Researcher: The target is a head-tail adaptor protein from Bacillota, possibly just one domain of it: MSVLERLWKDKMAVYRWEEQTINNITSSDEILVATDVKCQYSKGSLNDVGEDGAPNLVNSYTLFCGINTDIKEGDKVIVTQRNGKKITLIVGEGFPYTNHQEFNVKRSEKA
The starting design is an 83-residue minibinder: PSLLERIRDARQYKRNKKLVDEYLKLVDEQMAANGGKADPELLKKLYNAIRGMIDYAKKYNLGSEYLEDLAALIKSEIAKALQ

Predicted starting complex, target first:
């Protein structure tokens, strides 16, 4: 267990689009790949600076989670904050570290 | 800041980021072995690397909330390790 997990106060469910073929019919379904995953949705990052010294992530939010969490670019996550508020995010580029990983994320508006 | 200053700052930030990752691994190992305590000198090195990242974030008007929370946690672990 990483000392970082003591900071993470949010929970998330992770959803992924997968193709399935059943009786020779292919469909795309959103599946739940992980639930009740400890995470943190926050400003600031460990991951951030361009080759020329310019900041890459001005005013960006980052999703922090465990290195073994089954999550990848393109996934949808629903983060439940400590107050019960839910935020839907689309997962972007990931940055693995030894004991955690970080993802750039974008807010997703519900229709 | 000048282009050269920005490049130097980014290199220092990247060095501090690598140190944070390495020191966190060592802290996690020591805490597992020593009943939740880590060496205070290692914790101080981790704290200083985190402060370097915070200094960069503030200089370049980036968010630092997560890093500030991490620094505070490590500072509390230093105090606990010295008891």
């Amino acid at each position: 267990m990483s000392v970082l997990e003591r900071l993470w106060k949010d929970k998330m469910a992770v959803y992924r689009w997968e193709e399935q073929t059943i009786n020779n019919i292919t469909s795309s379904d959103e599946i739940l790949v992980a639930t009740d995953v400890k995470c943190q949705y926050s400003k600031g990052s460990l991951n951030d600076v361009g080759e020329d010294g310019a900041p890459n992530l001005v005013n960006s939010y980052t999703l922090f989670c465990g290195i073994n969490t089954d999550i990848k670019e393109g996934d949808k996550v629903i983060v439940t904050q400590r107050n019960g508020k839910k935020i839907t995010l689309i997962v972007g580029e990931g940055f693995p570290y030894t004991n955690h990983q970080e993802f750039n994320v974008k807010r997703s508006e519900k229709a | 800041p000048s282009l050269l200053e920005r490049i130097r700052d980014a290199r220092q930030y990247k060095r501090n980021k690598k140190l944070v990752d390495e020191y966190l691994k060592l802290v996690d190992e020591q805490m597992a072995a020593n009943g939740g305590k880590a060496d205070p000198e290692l914790l101080k090195k981790l704290y200083n690397a985190i402060r370097g990242m915070i200094d960069y974030a503030k200089k370049y008007n980036l968010g630092s909330e997560y890093l500030e929370d991490l620094a505070a946690l490590i500072k509390s672990e230093i105090a606990k390790a010295l008891q």
How does it sit?

Modeller: Every structure and binding outcome here is computed, not measured. Binder helix 1 runs along target loops: Y13 and K17 lie near target V49 and L46, D21 hydrogen-bonds to target T98, and D28 to target S2, V3 and N99. Helix 2 also touches the loops. Helix 3 covers the target's N-terminal helix, with binder Y66 against target L7 and F64, and binder E77 paired with target R6.

Researcher: How does M31→R + N61→G + K80→E look for binding?

Modeller: Promising: predicted binding improves, making this the incumbent. In helix 3, E80 replaces a like-charge encounter with target R6 with a salt bridge, which plausibly helps. R31 keeps methionine's contact with target V3 but brings positive charge near that same arginine. G61, in a loop, only grazes target N59.

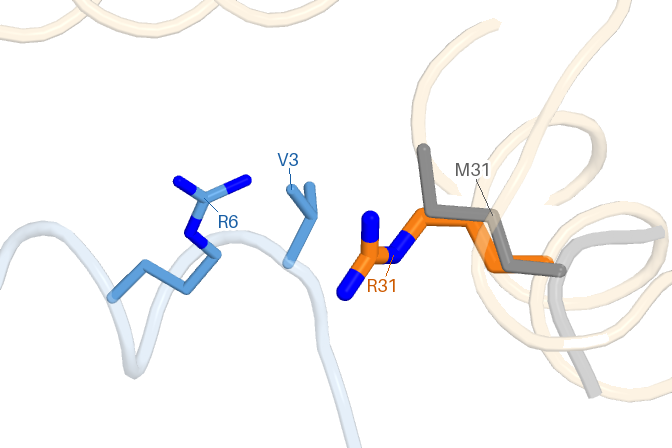
M31→R beside target V3 and R6, with the old side chain gray, the new one orange and target residues blue. Throughout, dashed lines are the polar contacts of just the one model drawn; the text counts only contacts that most of the models share.

Researcher: Does binding get worse or better with Y66→N + E77→A?

Modeller: Much worse, most likely, and no reliable placement emerges. Asparagine lacks the ring that rests on target L7 and F64, and alanine cannot form a salt bridge with target R6. Either loss could matter.

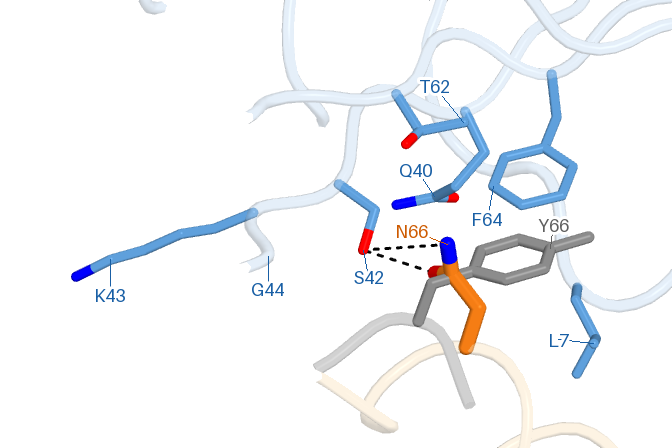
Y66→N with target L7, K43 and F64.

Researcher: Can I order L24→M + E80→D without worrying about losing binding?

Modeller: No, binding likely drops sharply, and the pose is uncertain. In the incumbent, binder L24 touches target L4 and E80 reaches target R6. Both edits are chemically mild, and the contacts don't explain so large a fall.

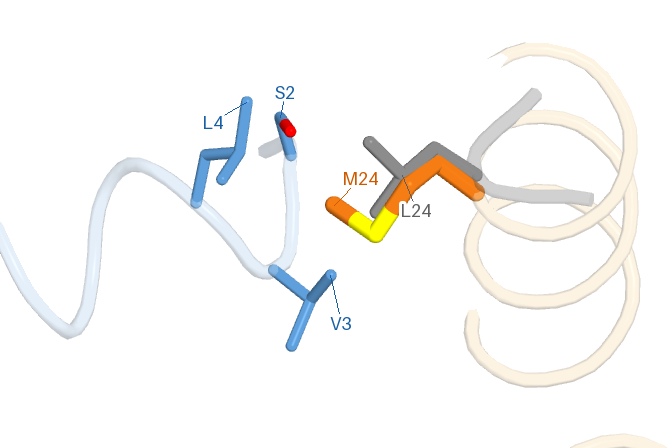
L24→M near target S2, V3 and L4.

Researcher: Is R6→K + L62→T + E80→A a gain or a loss?

Modeller: A predicted loss. Binder R6 only brushes the target, and lysine makes no lasting contact. T62 gives up leucine's packing on target P55 and V58, while A80 drops the salt bridge. The smaller, polar threonine may suit that nonpolar patch poorly.

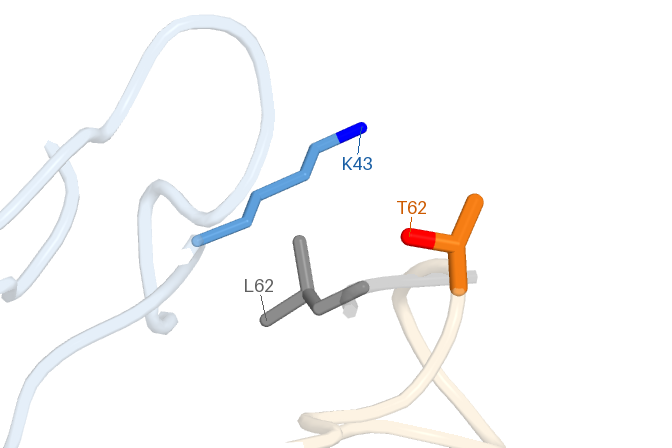
L62→T near target K43, with the old binder laid onto the new pose.

Researcher: Does L62→F + L67→Y compromise recognition of the target?

Modeller: No, predicted recognition is about the same, so the incumbent stays. Both rings settle against target L46, and F62 retains target P55. Binder Y13 and K14 lose hydrogen bonds to the backbone of target S45 and G50, though K14 finds target V49 instead. The changes may cancel.

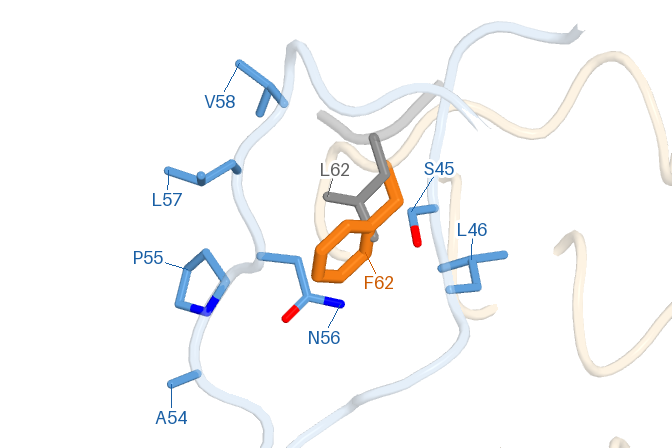
L62→F among target L46, P55 and V58.

Researcher: Is A10→Y + R31→Q predicted to bind more strongly?

Modeller: Yes, and it becomes the incumbent. In helix 1, Y10 lies against target V49, where alanine touched target G53. Neutral Q31 hydrogen-bonds to target R6 instead of crowding it with like charge. The pose also shifts, bringing binder Y13 and L62 onto target L46, so neither edit can take sole credit.

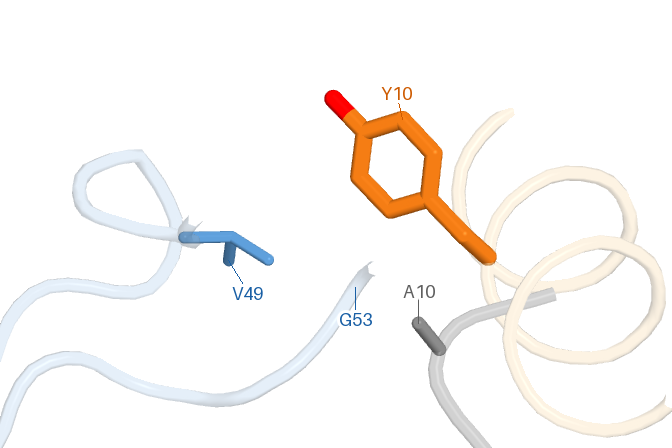
A10→Y with target V49 and G53.

Researcher: How does R6→Y + Y10→M + Y66→F look?

Modeller: Very poor; predicted binding deteriorates steeply. Binder Y6 gains contacts with target G53 and P55, and M10 stays on target V49. F66 still covers target L7 and F64, but without the hydroxyl it loses the hydrogen bond to target W8. That may be costly, as may binder D21's lost bond to the target T98 backbone.

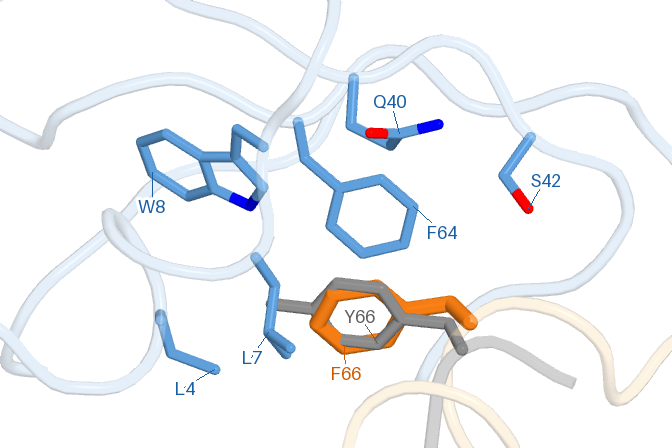
Y66→F with target L4, L7, W8 and F64.

Researcher: Is binding worse or better with L24→A + L62→M?

Modeller: Far worse, most likely. A24 still touches target L4 but loses target V3, and M62 moves from target L46 and P55 to L57. Thinner nonpolar packing may outweigh the hydrogen bonds gained elsewhere.

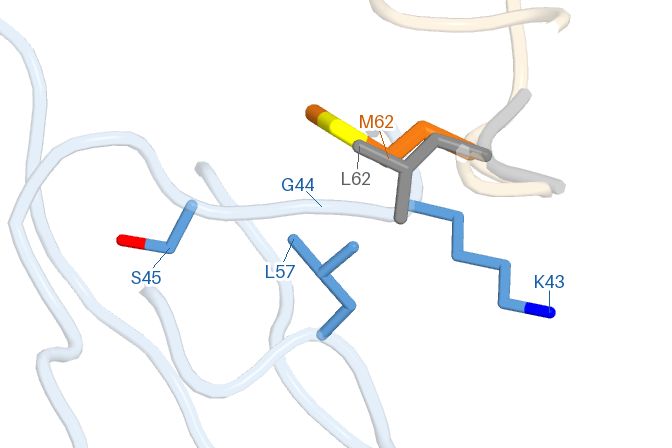
L62→M near target S45 and L57, with the old binder laid onto the new pose.

Researcher: Can I order D21→H + Q31→N + D69→A without losing binding?

Modeller: No, expect a large drop. H21 touches target Y97 but lacks aspartate's hydrogen bonds to target T98. The shorter N31 no longer reaches target R6. Binder position 69 just skims target L7 either way, so the lost bonds are the likelier cause.

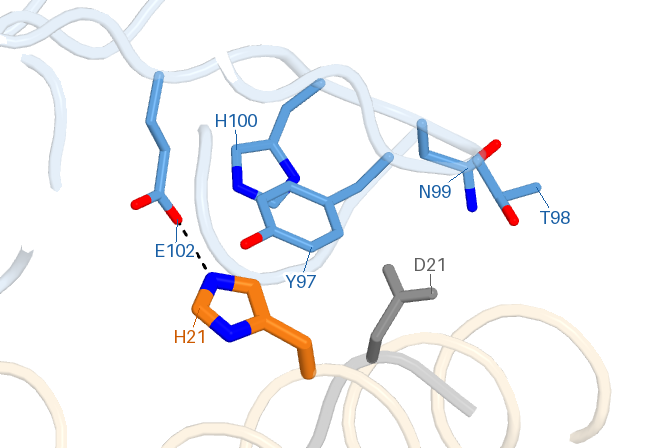
D21→H beside target Y97, T98 and N99.

Researcher: Is L3→M + D21→E + L73→V a gain or a loss?

Modeller: A heavy predicted loss, with no trustworthy pose. In the incumbent, binder L3 touches target D52, and L73 target L7. Valine has less reach, while glutamate keeps the charge but may be too long for the bonds to target T98.

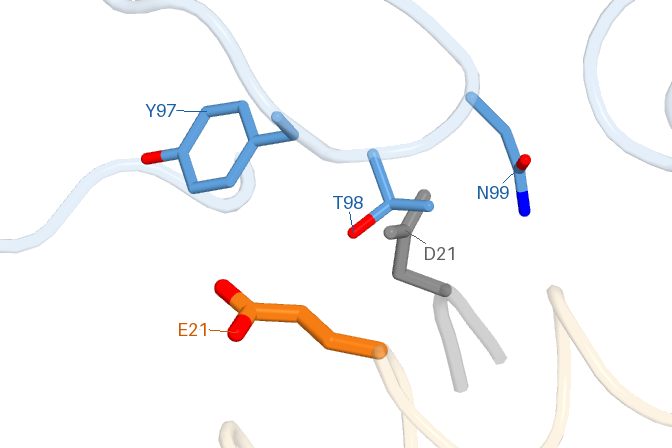
D21→E near target Y97, T98 and N99.

Researcher: Does K17→Y + D21→V + L67→I compromise recognition?

Modeller: Yes, in the prediction it does, and the pose shifts. Y17 spreads over target L46, N47 and D48 and hydrogen-bonds to target Y97, but forfeits lysine's salt bridge with target E102. V21's side chain cannot bond to target T98, and I67 loosens from target L46. The added packing apparently fails to compensate.

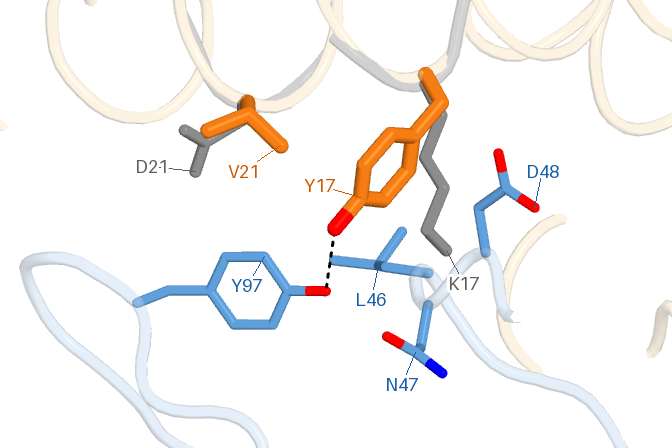
K17→Y + D21→V with target L46, N47, D48 and Y97, the old binder laid onto the new pose.

Researcher: Is Y10→A + Q31→R + A57→K predicted to bind more strongly?

Modeller: Yes, giving a new incumbent. A10 has little contact with target V49, and R31 returns to target V3, near target R6. In helix 2, alanine scarcely reached target L46, whereas K57 bonds to the target S45 backbone and forms a salt bridge with target D48. The other edits restore an earlier incumbent's residues, so lysine is the likely source of the gain.

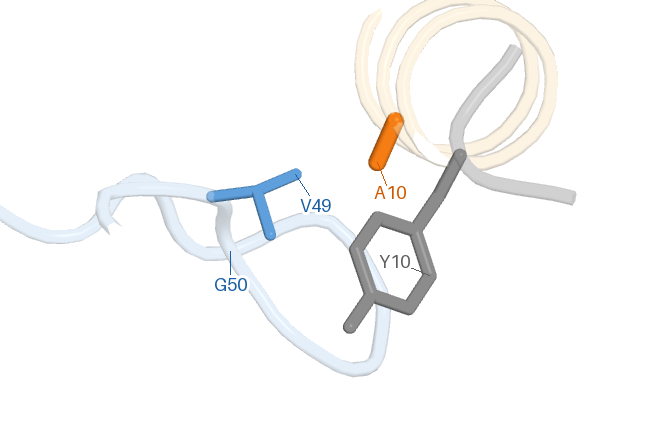
Y10→A beside target V49 and G50.

Researcher: How does D28→P + L73→F look?

Modeller: Very poor; predicted binding falls a long way. F73 touches target V3, R6 and L7, as leucine does. P28 loses the hydrogen bonds to target S2, V3 and N99, and proline can distort a helix, making it the stronger suspect.

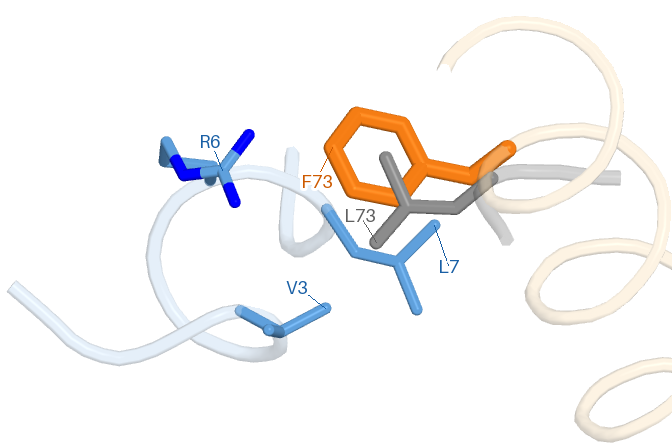
L73→F against target V3, R6 and L7.

Researcher: Does binding get worse or better with Y66→T + E77→L?

Modeller: Much worse, most likely, with no dependable placement. Binder Y66 here contacts target L7, Q40 and F64 and hydrogen-bonds to target W8 and H100, a span threonine is unlikely to cover. Leucine also lacks the charge to pair with target R6.

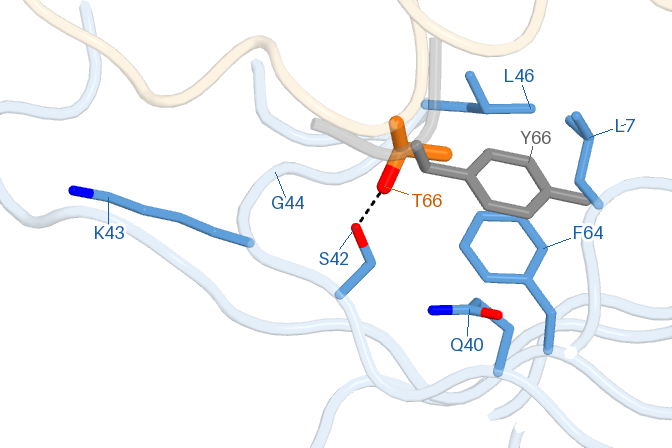
Y66→T with target L7, Q40 and F64.

Researcher: Can I order A10→E + E80→V without losing binding?

Modeller: Yes, binding should improve, and this becomes the incumbent. Where alanine hardly touched, E10 lies along target V49 to E51 and hydrogen-bonds to the backbone of target E51, D52 and G53. A carboxylate suits backbone NH groups, even in an acidic loop, which probably explains the gain. V80 surrenders the salt bridge with target R6, so that pairing appears dispensable. Binder K57 now bonds to target D48's backbone instead of its side chain.

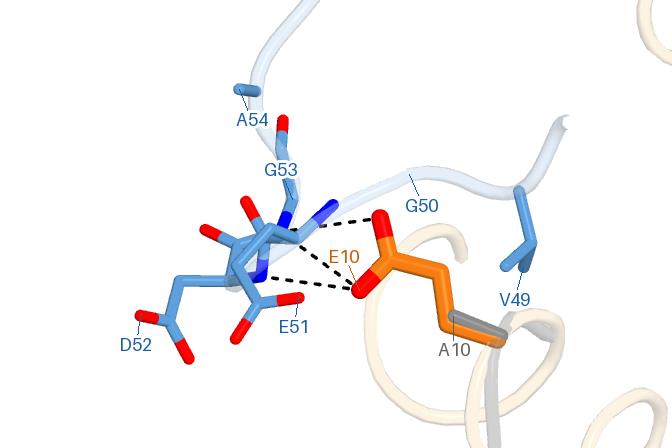
A10→E along the target loop from V49 to A54.

Researcher: Is D21→L + G61→S a gain or a loss?

Modeller: A large predicted loss. S61, like glycine, only grazes target N59. L21 trades the hydrogen bonds with target T98 for packing on target Y97, and binder Y66 loses target H100. The aspartate again looks important.

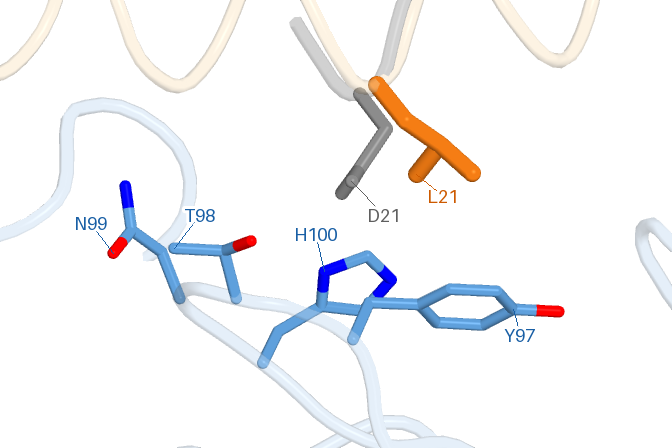
D21→L beside target Y97, T98 and H100.

Researcher: Does K57→I + Y60→I + L67→K compromise recognition?

Modeller: Yes, predicted recognition suffers badly, and the pose is unresolved. Isoleucine cannot make binder K57's bonds to target S45 and D48, I60 removes a ring from target L57, and K67 puts charge where leucine meets target L46. Any could contribute.

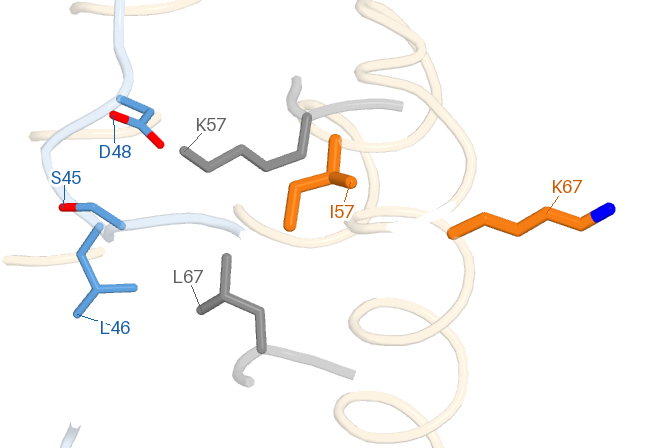
K57→I + L67→K with target S45, L46 and D48, the variant laid onto the earlier design's pose.

Researcher: Which design is best overall?

Modeller: The incumbent, carrying A10→E + M31→R + A57→K + N61→G + K80→V relative to the start. Its predicted binding is far better, and its modelled interface is confident.
Its sequence is: PSLLERIRDERQYKRNKKLVDEYLKLVDEQRAANGGKADPELLKKLYNAIRGMIDYKKKYGLGSEYLEDLAALIKSEIAVALQ

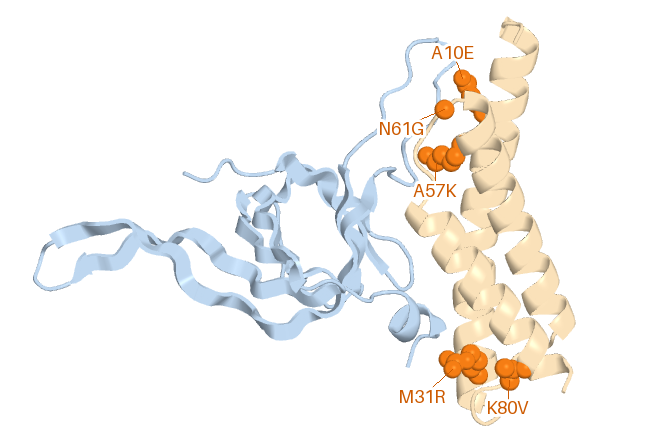
The final complex, with the target pale blue, the binder pale orange and side chains that differ from the start as orange spheres.

Researcher: What does this target want from a binder?

Modeller: The predictions favor polar side chains that reach its loop backbone: binder E10 at target E51 to G53, K57 at target S45 and D48, D21 at target T98, and D28 at target S2, V3 and N99. They favor tyrosine at binder 66, offering a ring to target L7 and F64 and a hydrogen bond to target W8. Leucines at binder 24, 70 and 73 cover the target's N-terminal helix, with binder E77 pairing with target R6. Binder 62 and 67 suit bulky hydrophobic residues, either leucines or the aromatic pair tried. Binder 31 accepts arginine or glutamine, and 80 needs no charge.

Avoid replacing binder D21 or Y66, even conservatively, shrinking the leucines, or putting proline at binder 28. Every design with such an edit is predicted to bind less well, though each carries other edits too, so individual blame remains an inference.